The binder covers a patch of the target built mainly from strands, with loops along its edges. Glycines at 57 and 58 leave part of it flat and open, while Lys59, Lys60, Arg66 and Lys68 supply positive charge. Trp123 offers a broad aromatic surface, and Asp120 beside it adds a negative charge. The target is a DUF3788 domain-containing protein from bacteria, and the sequence may be one domain of it.

Target sequence: MTEETSESPSRLLNPEPPSEAIVSAWLGKQAYSYWQRLGQWIDEHYPDVFNPEWLYGGKKHGWSLRYKKSKSFCTFVPEKNRFLLVIVFGKSEREKVDALQPNLSKPTQSAYDAAPTYTDGKWLLLEINSLSILKDVELLLSAKRKPKSVRSVF

The binder is an 89-residue helical minibinder. Its helix 2 supplies most of the contacts, helix 3 reaches the loop at Tyr118 to Asp120, and helix 5 leans on the strand around Gly58.

Starting binder sequence: MENKLADLLIFFLKQGLVSRDDLEDLLWMGQVVFGDSRDEDKVAKFLYEFVKKHGLESKVSKEEIKELVKEFLENDYSFQDILDKLEKQ

Co-folded model of the target and the binder:
């Protein structure tokens, strides 16, 4: 039993990078299903591109799972019962997102419009809690890196 | 083993010029935003925005930040290395 679970922040603070079992328990069934779906979607559409790595951000930020190559792609943030996603958009990527805005759901459009822009980019933080938002994320990630076409099996 | 950028940031913390939360935010943001291609100018700009945000321009110049970043990158340090050092404080 961990006393820290009731008093700690919603982030994972394990001494070692969390296992999938720990992530599953922390996120809960539904949030973890979206975590798995997005991870699988990335593997399928960007085969052999990313080696996601766990980052520890101190007691405030805890463990986050980063997808990156020469540039950042996205960061999975597991909170207790919540899957949060961070995507940072550079200037050219924002131009691509502007073109696809009509295809995004209203909540995602609002989150993107409200996201702060710093010198290092526009910081979108999005809770992944529905299939609609997950589809929006697939479009947004396509603006950062062109996905490989995936053939349907059957 | 010398990490002068880390030493400066920890000095700011010990002087009460920034909080531990401020440093954890900076270091997490740096880990999130930069990929494998660590552009010296972009990293320096990122760090100098932190200097400006906290009103620390009189403590360190933009040119000094550029030199610290150059050393940091040449020695293949990461923002995680700074966080590890911070955790020992």

Every structure and every outcome below is computed; none is measured. Each trial is compared with the baseline, the best design so far.

Trial 1: positions 28 and 29

The mutations are p.Trp28Tyr and p.Met29Arg, neighbors on helix 2 of the binder. In the starting design, Trp28 packs against the target's Gly57, His61 and Trp123 and hydrogen-bonds to Ser64, while Met29 rests on Trp123 alone.

Should the binder carry both mutations, its affinity for the target is predicted to rise. They are carried forward into the new baseline. Tyr28 keeps His61, Trp123 and the hydrogen bond to Ser64. Arg29 packs on Tyr118 and Trp123 and forms a salt bridge with Asp120. The likely reason is charge: arginine can pair with Asp120, which methionine cannot. The trial does not separate the two mutations.

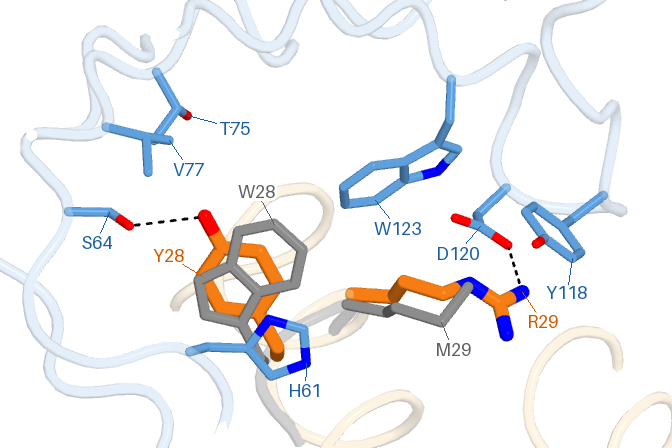
Close-up of p.Trp28Tyr and p.Met29Arg, with old side chains in gray, new ones in orange and target residues, including His61, Ser64, Asp120 and Trp123, in blue. Here and below, any dashes link polar atoms that lie close in one sampled model; the description keeps to bonds found in a majority of the models.

Trial 2: positions 35 and 46

The mutations are p.Gly35Trp, in the loop after helix 2, and p.Phe46Tyr, on helix 3. Gly35 makes only marginal contact with the target's Arg66 and Lys68; Phe46 packs against Asp120.

With p.Gly35Trp and p.Phe46Tyr, this binder is predicted to grip the target much worse, and the baseline stays. Yet Trp35 gains contact with Glu53, Arg66 and Lys68, and Tyr46 still packs on Asp120. The contacts do not explain the result, and the trial cannot say which mutation is responsible.

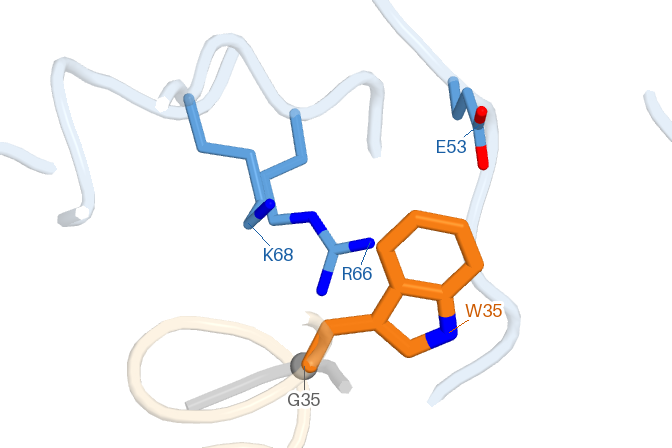
Close-up of p.Gly35Trp beside the target's Glu53, Arg66 and Lys68.

Trial 3: positions 24 and 29

The mutations are p.Glu24Leu and p.Arg29Tyr, both on helix 2. Glu24 packs on the target's Gly58 and hydrogen-bonds to the backbone of Lys59 and Lys60. Arg29 holds Tyr118, Trp123 and the salt bridge with Asp120.

For the p.Glu24Leu and p.Arg29Tyr variant, the interface with the target is predicted to bind far worse, so neither mutation is kept. Leu24 touches only Lys60, and Tyr29 only Trp123. Both positions lose polar or charged partners that uncharged replacements do not recover here, which probably contributes, though their shares cannot be divided.

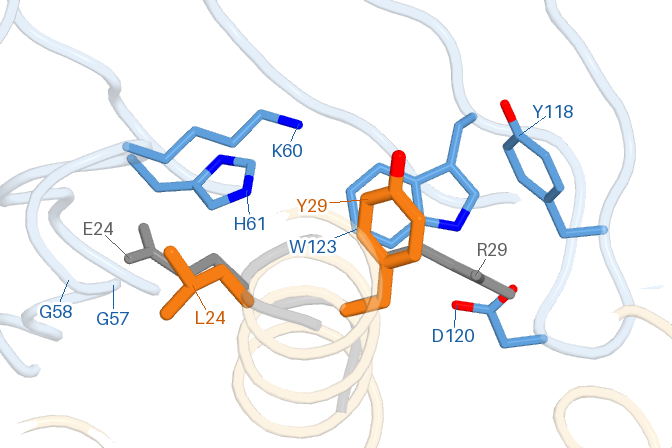
Close-up of p.Glu24Leu and p.Arg29Tyr near the target's Gly58, Lys60, Asp120 and Trp123.

Trial 4: positions 24 and 87

The mutations are p.Glu24Asp, on helix 2, and p.Glu87Asp, on helix 5. Glu24 has the Gly58 packing and backbone hydrogen bonds described above; Glu87 only grazes the target's Gly58 in this baseline.

As a result of p.Glu24Asp and p.Glu87Asp, affinity toward the target is predicted to be neither gained nor lost to any clear degree. The baseline is unchanged. Asp24 packs on Lys60 but loses the hydrogen bonds, and Asp87 has no steady contact. Aspartate keeps the negative charge near the lysines, which may offset its shorter reach.

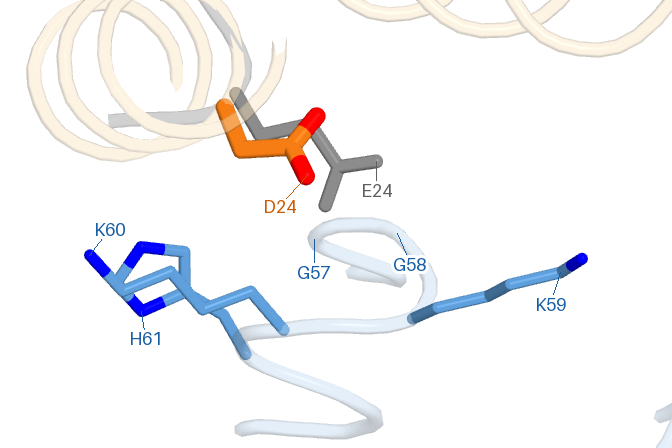
Close-up of p.Glu24Asp near the target's Gly58, Lys59 and Lys60.

Trial 5: positions 24 and 45

The mutations are p.Glu24Tyr, on helix 2, and p.Lys45Ala, on helix 3. Glu24 again starts with Gly58 and the backbone of Lys59 and Lys60, while Lys45 packs on the target's Thr119.

Together, p.Glu24Tyr and p.Lys45Ala are expected to strengthen the complex with the target. Both join the baseline, alongside Tyr28 and Arg29. Tyr24 packs on Gly58 and Lys60, and Ala45 hardly reaches Thr119. Elsewhere, the binder's Glu87 now packs on Gly58 and hydrogen-bonds to the backbone of Lys59. A large aromatic side chain probably suits the open surface at Gly58, but the effect of p.Lys45Ala is not isolated.

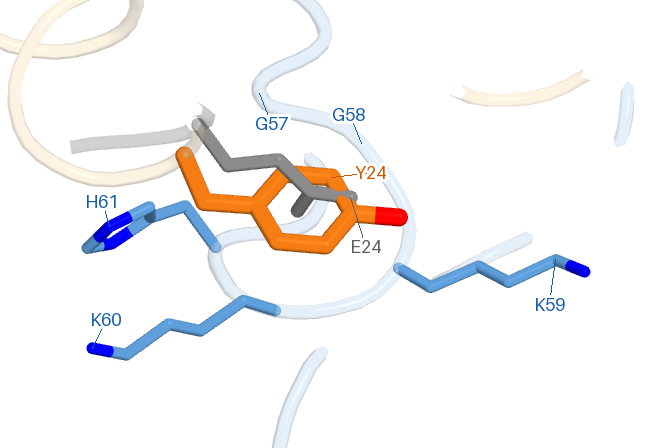
Close-up of p.Glu24Tyr near the target's Gly58, Lys59 and Lys60.

Trial 6: positions 37 and 47

The mutations are p.Ser37Glu, in the loop after helix 2, and p.Leu47Val, on helix 3. Neither original side chain has a steady target contact in the current baseline.

Should the binder carry p.Ser37Glu and p.Leu47Val, its affinity for the target is predicted to hold about steady, and the baseline stays. Glu37 and Val47 also make no steady contact, consistent with the small effect.

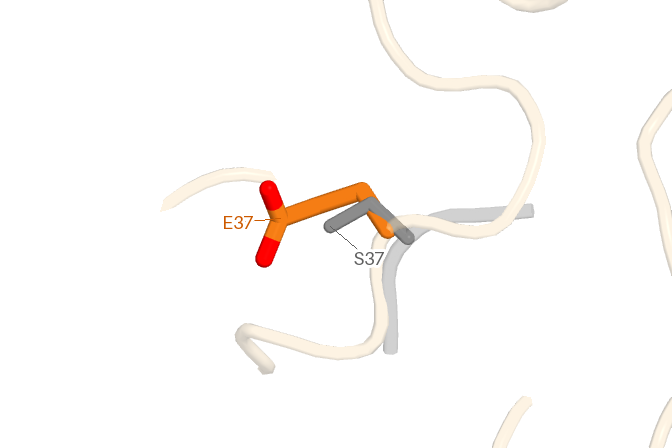
Close-up of p.Ser37Glu, with no target residue near enough to be drawn.

Trial 7: positions 37 and 46

The mutations are p.Ser37Glu and p.Phe46Met. Ser37 has no steady contact; Phe46, on helix 3, packs against the target's Asp120.

With p.Ser37Glu and p.Phe46Met, this binder is predicted to grip the target about the same, and the baseline stays. Glu37 is modelled in a salt bridge with Lys68, a contact absent when the same mutation appears in trial 6. Met46 makes only slight contact with Thr119 and Asp120. A new charge pair may offset the lost packing, but the trial cannot show this.

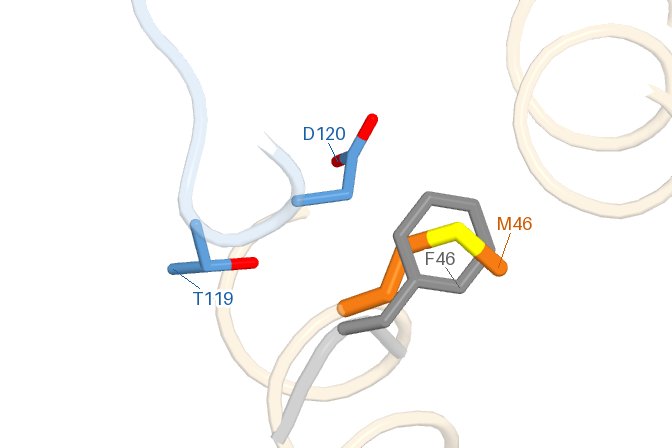
Close-up of p.Phe46Met near the target's Thr119 and Asp120.

Trial 8: positions 31 and 47

The mutations are p.Gln31Met, on helix 2, and p.Leu47Val, on helix 3. Gln31 packs on the target's Leu55, its side chain hydrogen-bonds to the backbone of Tyr56, and its own backbone bonds to Arg66. Leu47 has no steady contact.

For the p.Gln31Met and p.Leu47Val variant, the interface with the target is predicted to bind no differently, within a small margin. The baseline is retained. Met31 keeps the backbone hydrogen bond to Arg66 but loses the other two contacts, and Val47 stays out of contact. The side-chain contacts of Gln31 therefore seem dispensable in this pairing.

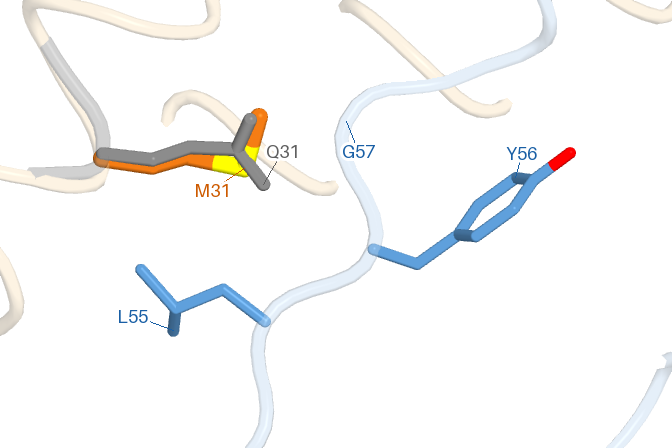
Close-up of p.Gln31Met near the target's Leu55 and Tyr56.

Trial 9: positions 19 and 65

The mutations are p.Ser19Thr, in the loop before helix 2, and p.Ile65Val, on helix 4. Neither original residue has a steady target contact.

As a result of p.Ser19Thr and p.Ile65Val, affinity toward the target is predicted to be neither gained nor lost appreciably, and the baseline stays. Thr19 and Val65 remain out of contact. Both are modest changes in size away from the interface, which fits the result.

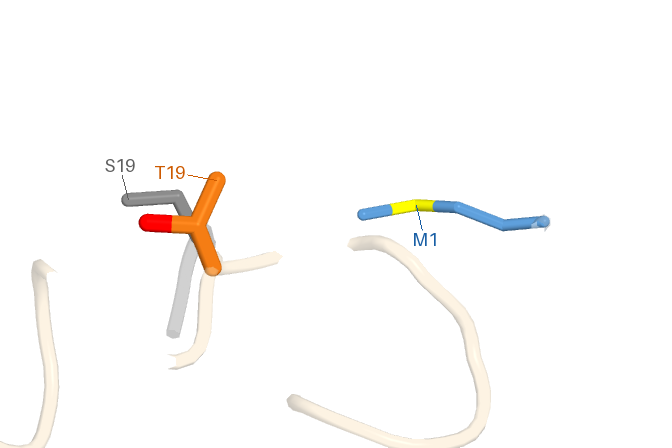
Close-up of p.Ser19Thr, with the target's Met1 drawn.

Trial 10: positions 49 and 87

The mutations are p.Glu49Gln, on helix 3, and p.Glu87Tyr, on helix 5. Glu49 packs on the target's Tyr118 and Thr119 and hydrogen-bonds to Thr119, including its backbone, despite lying near the like-charged Asp120. Glu87 packs on Gly58 and bonds to the backbone of Lys59.

Together, p.Glu49Gln and p.Glu87Tyr are expected to weaken the complex with the target severely, and the baseline stays. Gln49 keeps its hydrogen bonds to Thr119 but loses Tyr118, while Tyr87 has no steady contact. The lost polar contact at Lys59 is a plausible contributor, not a proven cause.

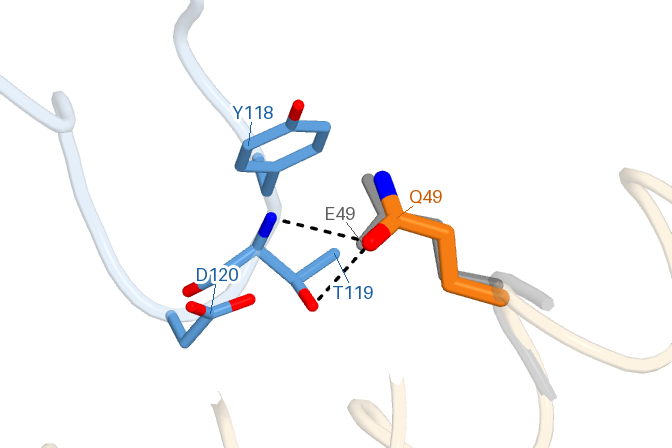
Close-up of p.Glu49Gln near the target's Tyr118, Thr119 and Asp120.

Trial 11: positions 28 and 31

The mutations are p.Tyr28Ile and p.Gln31Ala, on helix 2. Tyr28 packs on the target's Leu55, His61, Ser64 and Trp123 and hydrogen-bonds to Ser64. Gln31 has the Leu55, Tyr56 and Arg66 contacts described in trial 8.

Should the binder carry p.Tyr28Ile and p.Gln31Ala, its affinity for the target is predicted to fall sharply, so the baseline stays. Ile28 packs only on Gly57 and His61, and Ala31 only on Leu55. Isoleucine has neither an aromatic ring for Trp123 nor a hydroxyl for Ser64, a likely part of the loss.

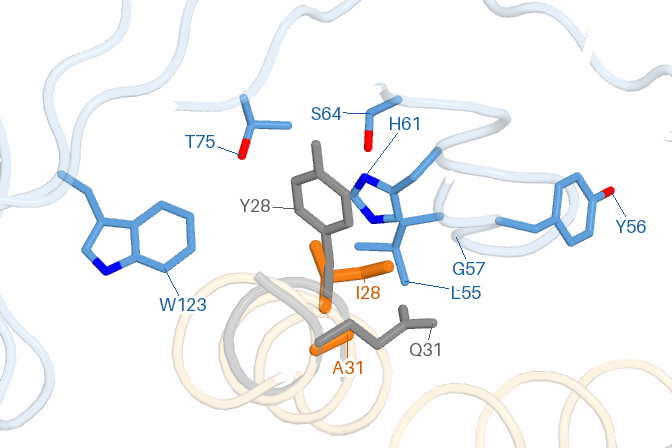
Close-up of p.Tyr28Ile and p.Gln31Ala near the target's Leu55, His61, Ser64 and Trp123.

Trial 12: positions 24 and 33

The mutations are p.Tyr24His and p.Val33Thr, on helix 2. Tyr24 packs on the target's Gly58 and Lys60; Val33 packs on Val88, Asp120 and Trp123.

With p.Tyr24His and p.Val33Thr, this binder is predicted to grip the target worse, and the baseline stays. His24 keeps both contacts. Thr33 gains a hydrogen bond to Asp120 but loses Val88 and Trp123, so exchanging a nonpolar side chain for a more polar one may be costly there.

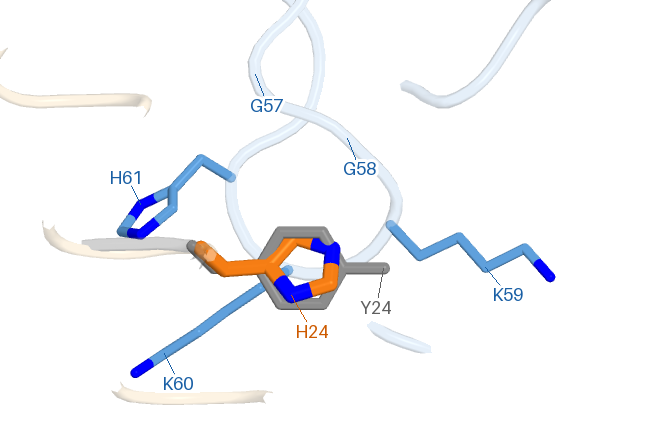
Close-up of p.Tyr24His near the target's Gly58 and Lys60.

Trial 13: positions 29 and 87

The mutations are p.Arg29His, on helix 2, and p.Glu87Arg, on helix 5. Arg29 packs on the target's Tyr118 and Trp123 and pairs with Asp120; Glu87 holds Gly58 and the backbone of Lys59.

For the p.Arg29His and p.Glu87Arg variant, the interface with the target is predicted to bind far worse, and the baseline stays. The modelled placement is too uncertain to read new contacts. At position 87, a positive charge replaces a negative one close to target lysines, which may contribute.

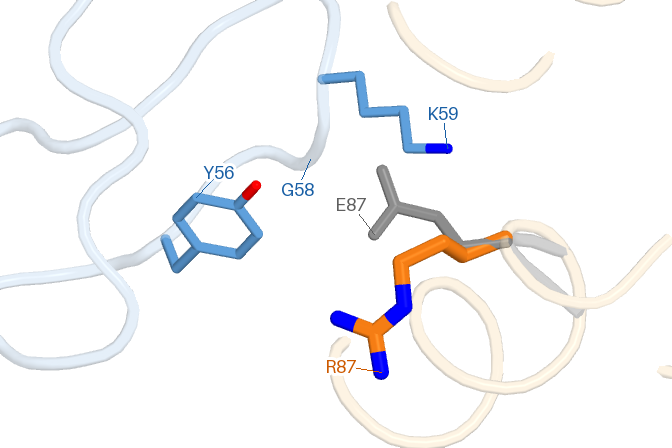
Close-up of p.Glu87Arg, laid onto the earlier design's pose, near the target's Tyr56, Gly58 and Lys59.

Trial 14: positions 31 and 49

The mutations are p.Gln31Leu, on helix 2, and p.Glu49Lys, on helix 3. Gln31 and Glu49 begin with the contacts given in trials 8 and 10.

As a result of p.Gln31Leu and p.Glu49Lys, affinity toward the target is predicted to be lost, and the baseline stays. Leu31 keeps only the backbone hydrogen bond to Arg66; Lys49 keeps only packing on Thr119. Lost hydrogen bonding at Thr119 may matter, although the paired mutations leave this open.

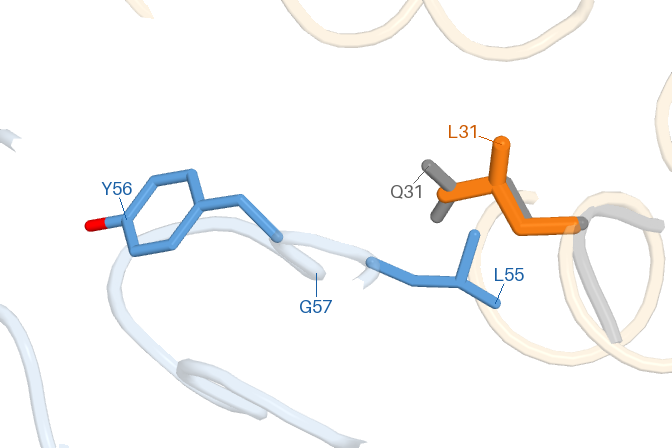
Close-up of p.Gln31Leu near the target's Leu55 and Tyr56.

Trial 15: positions 29 and 46

The mutations are p.Arg29Tyr, on helix 2, and p.Phe46Tyr, on helix 3. Arg29 has its salt bridge with the target's Asp120 and its packing on Tyr118 and Trp123; Phe46 packs on Asp120.

Together, p.Arg29Tyr and p.Phe46Tyr are expected to weaken the complex with the target greatly, and the baseline stays. Tyr29 packs on His61 and Trp123, and Tyr46 hardly touches Asp120. An uncharged tyrosine cannot replace arginine's salt bridge, a probable factor.

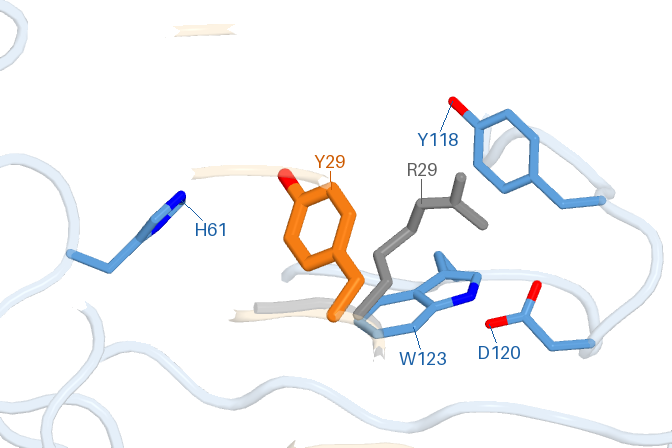
Close-up of p.Arg29Tyr near the target's His61, Tyr118, Asp120 and Trp123.

The final design and what the target wants

The overall best design is the one from trial 5, carrying p.Glu24Tyr, p.Trp28Tyr, p.Met29Arg and p.Lys45Ala. It is predicted to bind better than the starting design.

Final binder sequence: MENKLADLLIFFLKQGLVSRDDLYDLLYRGQVVFGDSRDEDKVAAFLYEFVKKHGLESKVSKEEIKELVKEFLENDYSFQDILDKLEKQ

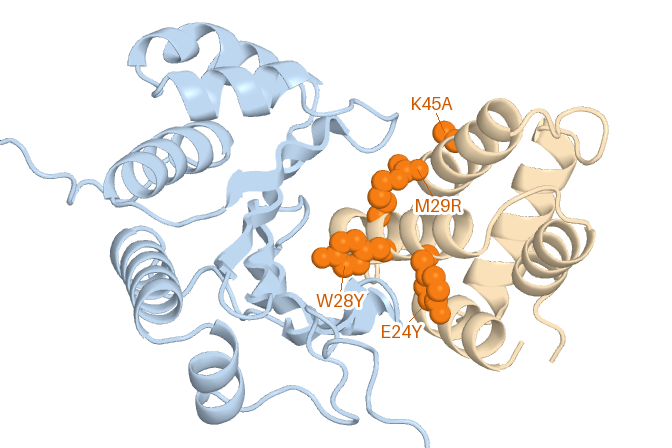
The whole final complex, with the target in pale blue, the binder in pale orange and the side chains that differ from the start as orange spheres.

The predictions favor a helix 2 that carries most of the interface. Position 29 wants a positive charge facing Asp120: every trial replacing Arg29 is predicted to be far worse, though always alongside another mutation. Position 28 favors tyrosine, which joins aromatic packing on Trp123 with a hydrogen bond to Ser64; isoleucine is a poor substitute in its one paired trial. Position 24 favors tyrosine over Gly58 and Lys60, with leucine and histidine both appearing in weaker variants. Position 33 seems best left nonpolar.

Position 31 is more tolerant, since methionine holds steady, while alanine and leucine appear only in losing pairs. On helix 3, Glu49 is best kept for Thr119, and position 46 accepts methionine, whereas tyrosine there twice accompanies a large predicted loss. On helix 5, Glu87 suits the surface near Lys59; tyrosine and arginine are best avoided, with the same doubt about paired mutations. A tryptophan at position 35 is also a risk: added contact alone does not ensure stronger predicted binding.